Biochemist: The target is a DUF4437 domain-containing protein from an Acidimicrobiia bacterium, possibly just one domain of it, and the binder is a nanobody.

Target sequence: MSRPVVMGINLDEVEWEPAETLWDDTGEAVPTGLLVKVLSVDDETGASTVLVKAPPGWTTDAPEVHSVLQEGFILEGTYHNGDEELRAPAYFCLPPGTVHGPARSEGHVVLSMLSGPLDITHVTHDG

Starting nanobody sequence: EVQLVESGGGLVQAGGSLRLSCVASGITVSTHTLAWYRQPPGNERDWVATIERDSTFYADSVKGRFTVSRDNAKNTLYLQMNSLEPEDTATYYCWDQKTNIWGQGTLVTVSS

The two are predicted to dock like this:
């Protein structure tokens, strides 16, 4: 069984950890400056459900693309995906190959669901 | 009305090459984020490659073998597929991110 059963989790009983403890080999960038609460991980596929907290002023340098599906539910605060402003409560779904960002946060918490291991490829303009 | 029409699929031997085309209408290819996906028989649709402006991105399974490009004068997206393998057999679709419109697909069969 690749995904353990979770009958329920009270999120205030889970500790925040630096995102690097979960995502330390994500390709072109490692998501620094974020905190996570790991709720569920599939050992076989690498799929996960993770609560992510970003401080005000957190940003990425460039748009990104992932090879996995990412869904998110903004639970608190405000997050900008490029020109899209997402104020809690908000939802997004980014299938593999979707270009998104650059990210800017005014302080937010998002429930993030990934269909596999997080990978980050930056969109560069060196053309 | 936005429309994407794929062509160029067919039967090819392993190790061969094939170029797919996606002719767009109702959008301007040069200003949109566009992608190729493929659906192997009996399987889910997988991401292949994305192009945005001058940047290109590839799934690991096709890096070094496939190249996505476009011809703005013809409003056409291309996928150059080299060193084809039997596992590349699939129906290939183009997709426009902004409108969430898909083409109808073109079948590529790679024989061993």
């Amino acid at each position: 069984m690749s995904r353990p059963v979770v009958m329920g989790i009270n999120l205030d009983e889970v500790e925040w950890e630096p995102a690097e403890t979960l995502w330390d080999d994500t390709g072109e960038a490692v998501p620094t400056g974020l905190l996570v609460k790991v709720l569920s991980v599939d050992d076989e596929t690498g799929a996960s459900t993770v609560l992510v907290k970003a401080p005000p002023g957190w940003t990425t340098d460039a748009p990104e693309v992932h090879s996995v599906l990412q869904e998110g539910f903004i639970l608190e605060g405000t997050y900008h995906n490029g020109d899209e402003e997402l104020r809690a409560p908000a939802y997004f779904c980014l299938p593999p190959g979707t270009v998104h960002g650059p990210a800017r946060s005014e302080g937010h918490v998002v429930l993030s669901m990934l269909s596999g291991p997080l990978d980050i490829t930056h969109v560069t303009h060196d053309g | 009305e936005v429309q994407l029409v794929e062509s160029g699929g067919g039967l090819v031997q392993a190790g061969g090459s094939l170029r797919l085309s996606c002719v767009a209408s109702g959008i301007t290819v040069s200003t949109h984020t566009l992608a190729w996906y493929r659906q192997p028989p009996g399987n889910e649709r997988d991401w292949v490659a994305t192009i945005e402006r001058d940047s290109t991105f590839y799934a690991d399974s096709v890096k070094g073998r496939f190249t996505v490009s476009r011809d703005n004068a013809k409003n056409t997206l291309y996928l150059q597929m080299n060193s084809l393998e039997p596992e590349d057999t699939a129906t290939y679709y183009c997709w426009d991110q902004k409108t969430n419109i898909w083409g109808q697909g073109t079948l590529v069969t790679v024989s061993s």

How does the starting design sit?

Structural biologist: It rests on target loops. All structures and binding effects here come from computation rather than measurement. Numbering runs sequentially along each chain, not by an antibody scheme.

In the nanobody's framework, Tyr37 hydrogen-bonds to the backbone of target Pro96, and Trp47 lies against Ser67, Pro96 and Gly97. Target Val99 is flanked by Thr33 of CDR1 and Glu52 of CDR2, while Gln97 of CDR3 bonds to its backbone and touches Thr98. Also in CDR2, Thr50 and Ser55 bond to the backbones of target Gly97 and Thr124, respectively, and Phe57 covers Val65, Thr121 and Val123.

Biochemist: What does the first candidate, D54K in CDR2, do?

Structural biologist: It is predicted to diminish binding. Asp54 has no stable target contact to lose, yet with lysine the nanobody has no reliable pose. The contacts do not explain why this charge reversal matters.

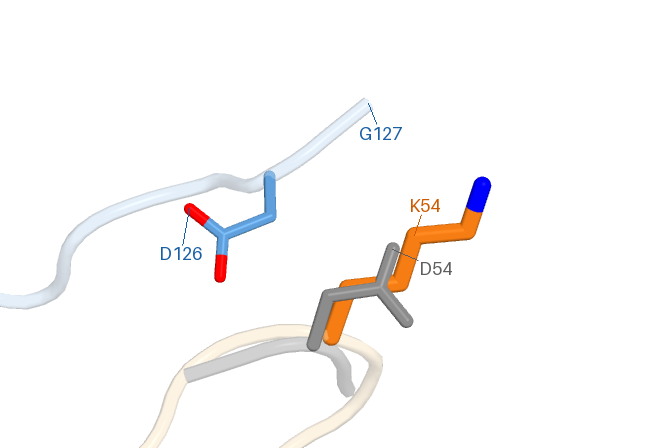
D54K near target Asp126 and Gly127, with the old side chain gray, the new one orange and target residues blue. The close-ups each come from a single predicted structure, whose polar contacts are dashed; the text follows the consensus of the predictions, so the two can differ.

Biochemist: And T33I+S55R?

Structural biologist: Predicted binding is reduced, and the pose becomes uncertain. Long, charged arginine may not fit where little Ser55 bonds to target Thr124, but Thr33 beside target Val99 changes too, so neither can be singled out.

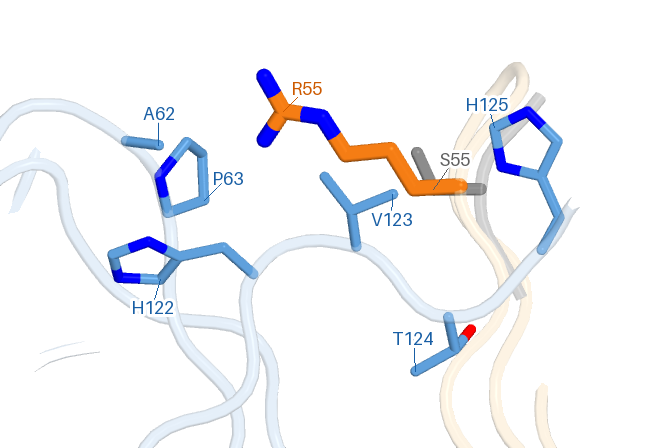
S55R beside target Pro63 and His122 through His125.

Biochemist: What about F57Y+Q97S?

Structural biologist: The pair is predicted to be deleterious, with no dependable pose. Tyrosine brings a hydroxyl to the largely nonpolar patch around target Val65 and Val123, and serine may be too short to replace Gln97's bond to target Val99.

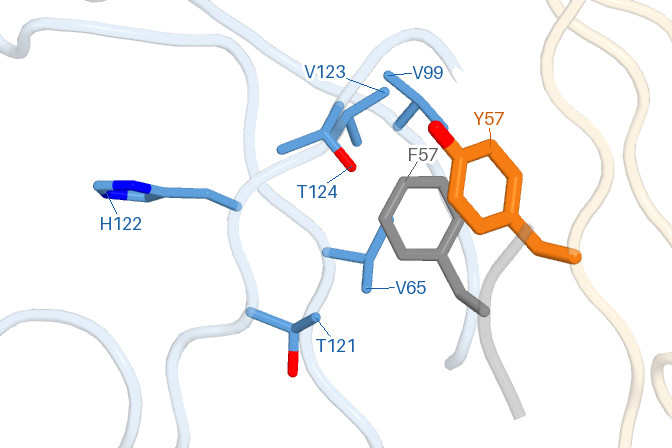
F57Y with target Val65, Thr121 and Val123.

Biochemist: How does T50H+Q97W fare?

Structural biologist: It is predicted to destabilize the complex. Both original residues bond to target backbone, at Gly97 and Val99. Bulky rings may disrupt that close approach, though no trustworthy pose shows how.

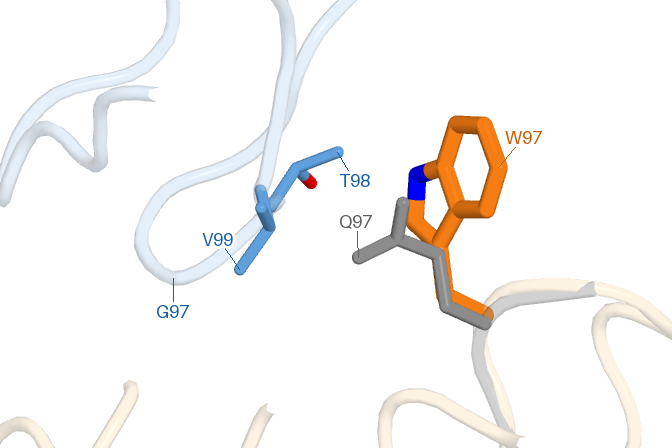
Q97W laid onto the earlier design's pose, beside target Gly97, Thr98 and Val99.

Biochemist: And D54T+S55R?

Structural biologist: Predicted binding is reduced. Asp54 has no steady partner, whereas Ser55 bonds to target Thr124. This second candidate with Arg55 also lacks a convincing pose, which casts suspicion on arginine without isolating it.

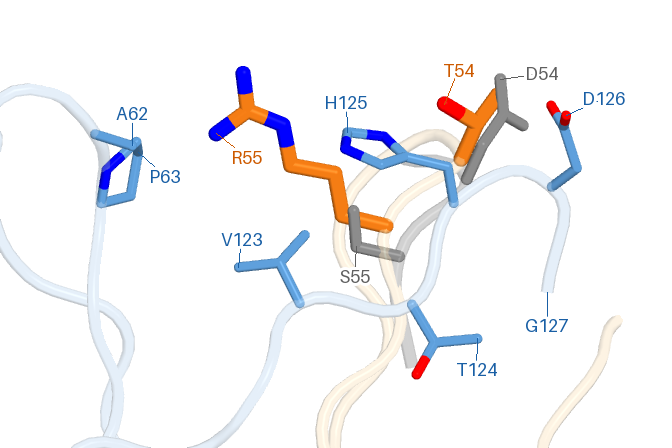
D54T+S55R near target Pro63 and Val123 through Gly127.

Biochemist: What happens with smaller residues, E52D+S55G?

Structural biologist: They are predicted to diminish binding, leaving the placement unresolved. Aspartate has less reach toward target Val99, and glycine removes the serine hydroxyl near target Thr124 while possibly loosening CDR2.

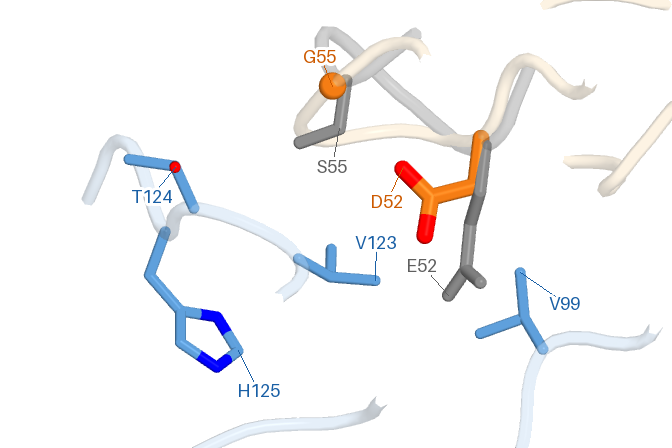
E52D+S55G with target Val99, Val123, Thr124 and His125.

Biochemist: And S55P alone?

Structural biologist: It is predicted to be deleterious, and no clear pose emerges. Proline has neither a hydroxyl nor a backbone NH to donate, and it constrains the loop. Losing the bond to target Thr124 is a plausible cause.

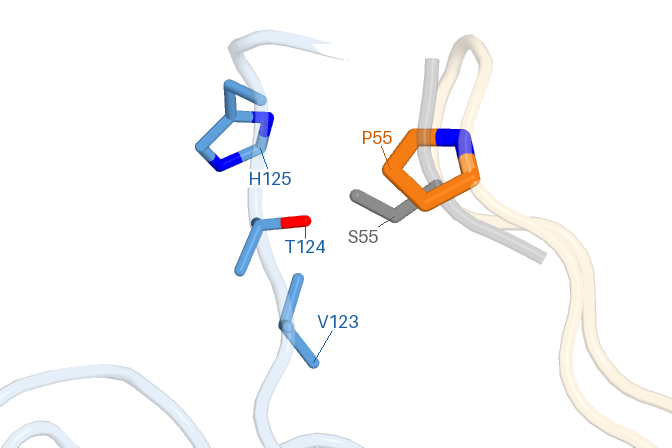
S55P beside target Val123, Thr124 and His125.

Biochemist: What does E52Y+D54T give?

Structural biologist: Predicted binding is improved, making this the incumbent, the best design so far. Where Glu52 meets only target Val99, Tyr52 spans Pro63, Val99 and Val123. An aromatic ring probably suits these nonpolar side chains better than a carboxylate does. Thr54 just grazes target His125, but its share cannot be separated. Both replacements carry forward.

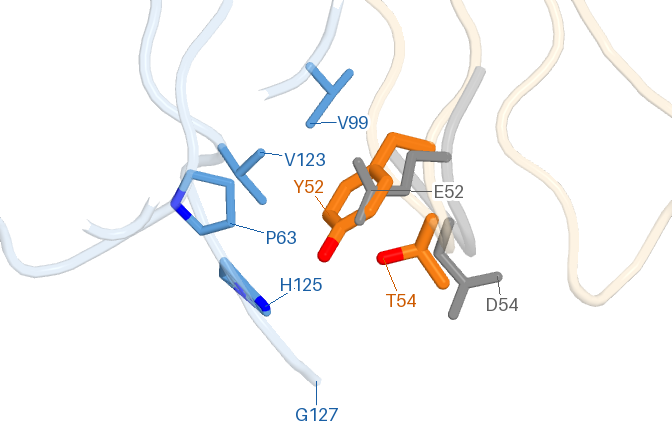
E52Y+D54T with target Pro63, Val99, Val123 and His125.

Biochemist: On that background, R53Y+S55R+F57N?

Structural biologist: This is predicted to destabilize the complex severely, and no reliable pose remains. Arg53 only skims target Asp126, but Phe57 covers Val65 and Thr121 through Val123, a surface that polar asparagine may suit poorly. Arg55 is again a suspect.

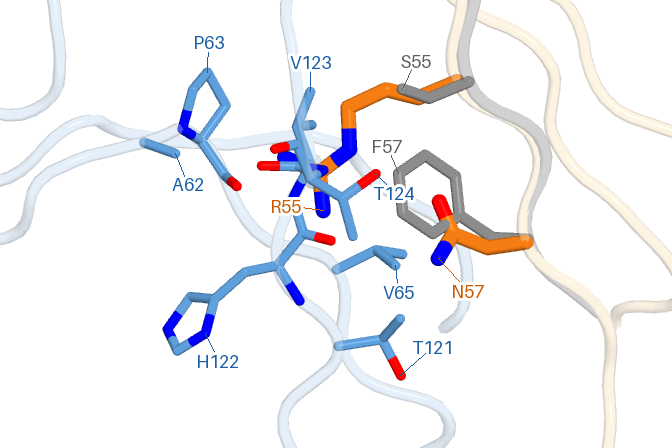
S55R and F57N laid onto the earlier design's pose, near target Pro63, Val65 and Thr121 through Thr124.

Biochemist: How about R53Y+T54K?

Structural biologist: Predicted binding is reduced. Tyr53 finds no lasting partner in place of Arg53's light contact with target Asp126. Lys54 brushes target Asp126 and Gly127 instead of His125, so its positive charge appears to earn little, even near an aspartate.

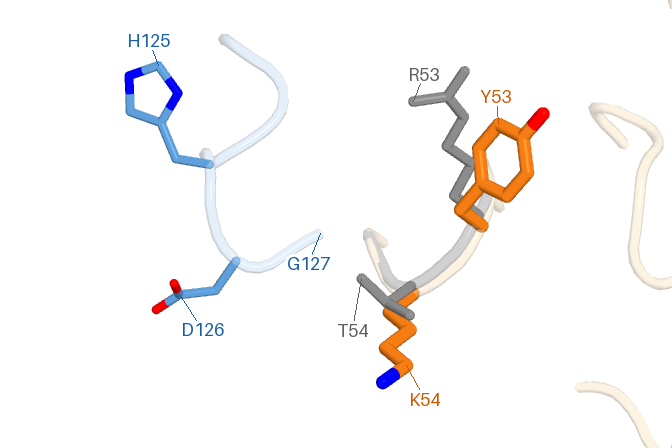
R53Y+T54K beside target His125, Asp126 and Gly127.

Biochemist: And S55A+Q97E?

Structural biologist: The pair is predicted to diminish binding sharply, with no credible pose. Alanine removes the hydroxyl near target Thr124. Glutamate keeps glutamine's shape but swaps the amide's hydrogen-bond donor for a negative charge, which could break the link to target Val99's backbone.

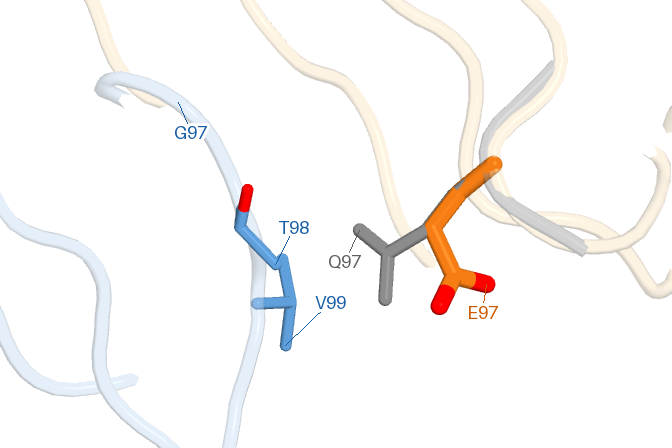
Q97E laid onto the earlier design's pose, with target Gly97, Thr98 and Val99.

Biochemist: What comes of T33I+R53Y+F57V?

Structural biologist: The trio is predicted to boost binding and becomes the incumbent. Ile33 keeps the contact with target Val99, now with a fully nonpolar side chain. Tyr53 lies against target His125 and hydrogen-bonds to it. Val57 holds target Val65 and Thr121 but gives up His122 and Val123, while Ser55 gains packing on Val123 and a bond to Thr124.

The smaller residue at 57 may let CDR2 settle differently, which would explain why Tyr53 finds a partner here but not beside Lys54. No single replacement can take the credit.

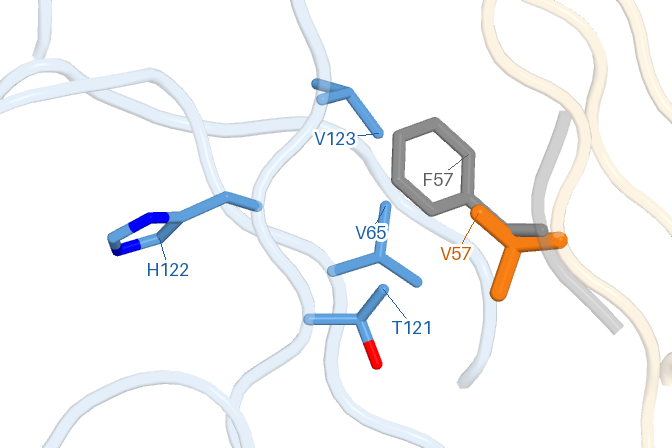
F57V with target Val65, Thr121, His122 and Val123.

Biochemist: Then V57I, one carbon more?

Structural biologist: Predicted binding is greatly reduced. Isoleucine touches the same target Val65 and Thr121, but the nanobody's Tyr53 loses its bond to His125. The extra bulk may shift the loop. Since the larger phenylalanine is accommodated in earlier designs, this probably reflects the present arrangement rather than a fixed size limit.

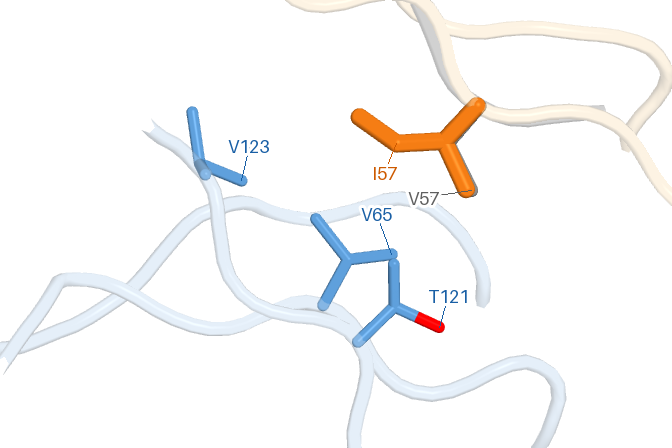
V57I beside target Val65, Thr121 and Val123.

Biochemist: What about I33E+Y53I?

Structural biologist: It is predicted to be strongly deleterious, and the pose is no longer well defined. Glutamate puts a charge where Ile33 meets nonpolar target Val99, and isoleucine cannot reproduce Tyr53's side-chain bond to target His125.

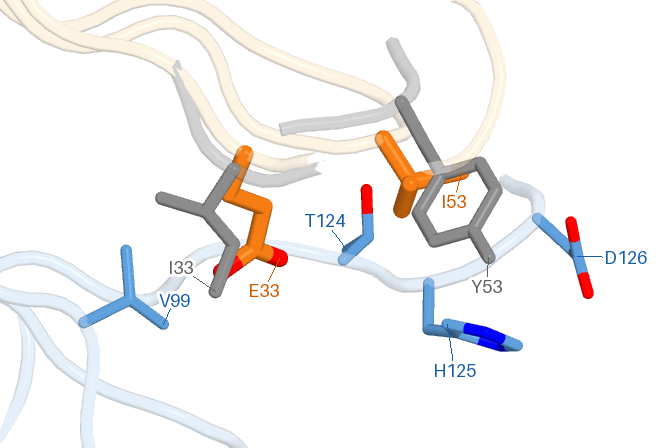
I33E+Y53I laid onto the earlier design's pose, near target Val99, His125 and Asp126.

Biochemist: And T50V+Y53L+T54D?

Structural biologist: This candidate is predicted to destabilize the complex. Val50 touches target Val99 but lacks threonine's bond to the Gly97 backbone. Leu53 still meets target His125, without a hydrogen bond, and Asp54 loses Thr54's faint contact with Thr124. Nonpolar contact apparently does not make up for the lost bonds.

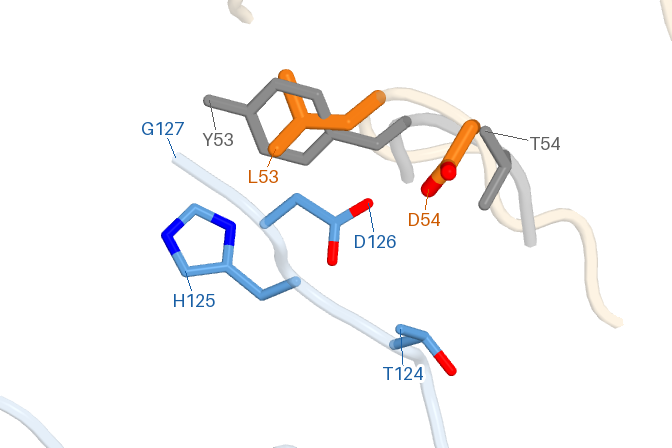
Y53L+T54D beside target Thr124 through Gly127.

Biochemist: How does I33T+S55V compare?

Structural biologist: Predicted binding is reduced. The restored Thr33 still meets target Val99, and Val55 still meets Val123. However, Ser55's bonds to target Thr124 disappear, as does Tyr53's bond to His125. That suggests the serine helps position its neighbours, though the change at 33 may contribute.

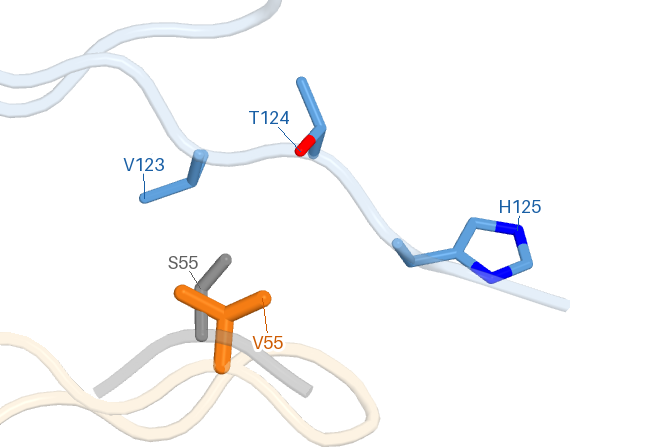
S55V with target Val123, Thr124 and His125.

Biochemist: What does W95L do, in CDR3?

Structural biologist: It is predicted to stabilize the complex, and it is kept. Trp95 makes only glancing contact with target Thr98, and Leu95 has no persistent target contact. Elsewhere, Tyr52 gains packing on target Thr124, while Ser55 loses one bond to that residue but keeps the one to its backbone. Removing bulk may let the nanobody reseat, but the contacts give no clear explanation.

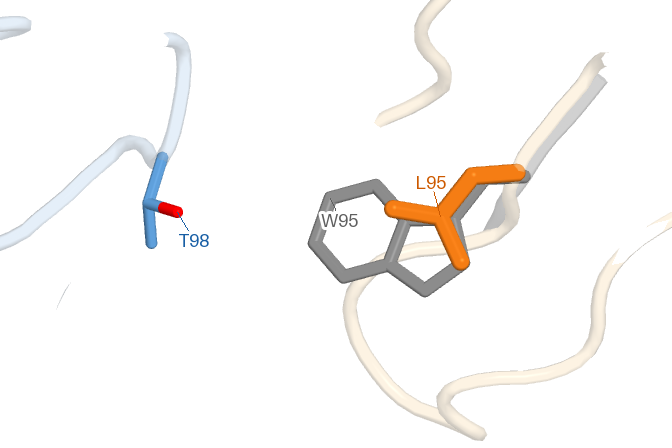
W95L beside target Thr98.

Biochemist: Which design is best overall?

Structural biologist: The one carrying T33I+E52Y+R53Y+D54T+F57V+W95L. Its predicted binding is greatly improved over the start, and its interface is modelled with confidence. Thr54 now hydrogen-bonds to the backbone of target His125, Asp126 and Gly127, and Tyr53 rests on His125 without its earlier hydrogen bond.

Final nanobody sequence: EVQLVESGGGLVQAGGSLRLSCVASGITVSTHILAWYRQPPGNERDWVATIYYTSTVYADSVKGRFTVSRDNAKNTLYLQMNSLEPEDTATYYCLDQKTNIWGQGTLVTVSS

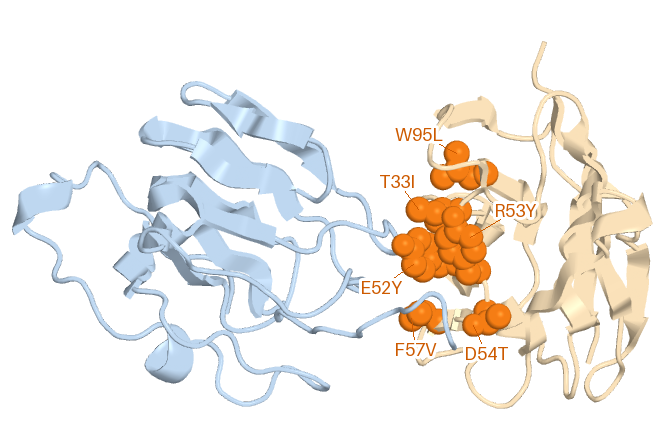
The final complex, with the target pale blue, the binder pale orange and side chains that differ from the start as orange spheres.

Biochemist: So what does this target want from a binder?

Structural biologist: The predictions favor nonpolar cover for its exposed side chains and hydrogen-bonding partners for its loop backbone. The nanobody's Tyr52 supplies a broad ring across target Pro63, Val99 and Val123 through His125. Ile33 adds cover on Val99, Tyr53 on His125, and compact Val57 on Val65 and Thr121. Leucine is preferred to tryptophan at 95, at the interface's edge.

Small hydroxyl-bearing residues suit nanobody positions 50, 54 and 55, which bond to target backbone at Gly97 and from Thr124 to Gly127. Gln97 provides a neutral amide beside target Val99. Framework Tyr37 and Trp47 hold the region around target Pro96, although neither is varied.

The predictions argue most directly against lysine at 54, proline at 55 and isoleucine in place of Val57. They also disfavor a charge at 33, aliphatic residues at 53, and replacing Thr50, Ser55 or Gln97 generally, though that evidence comes mostly from combined replacements.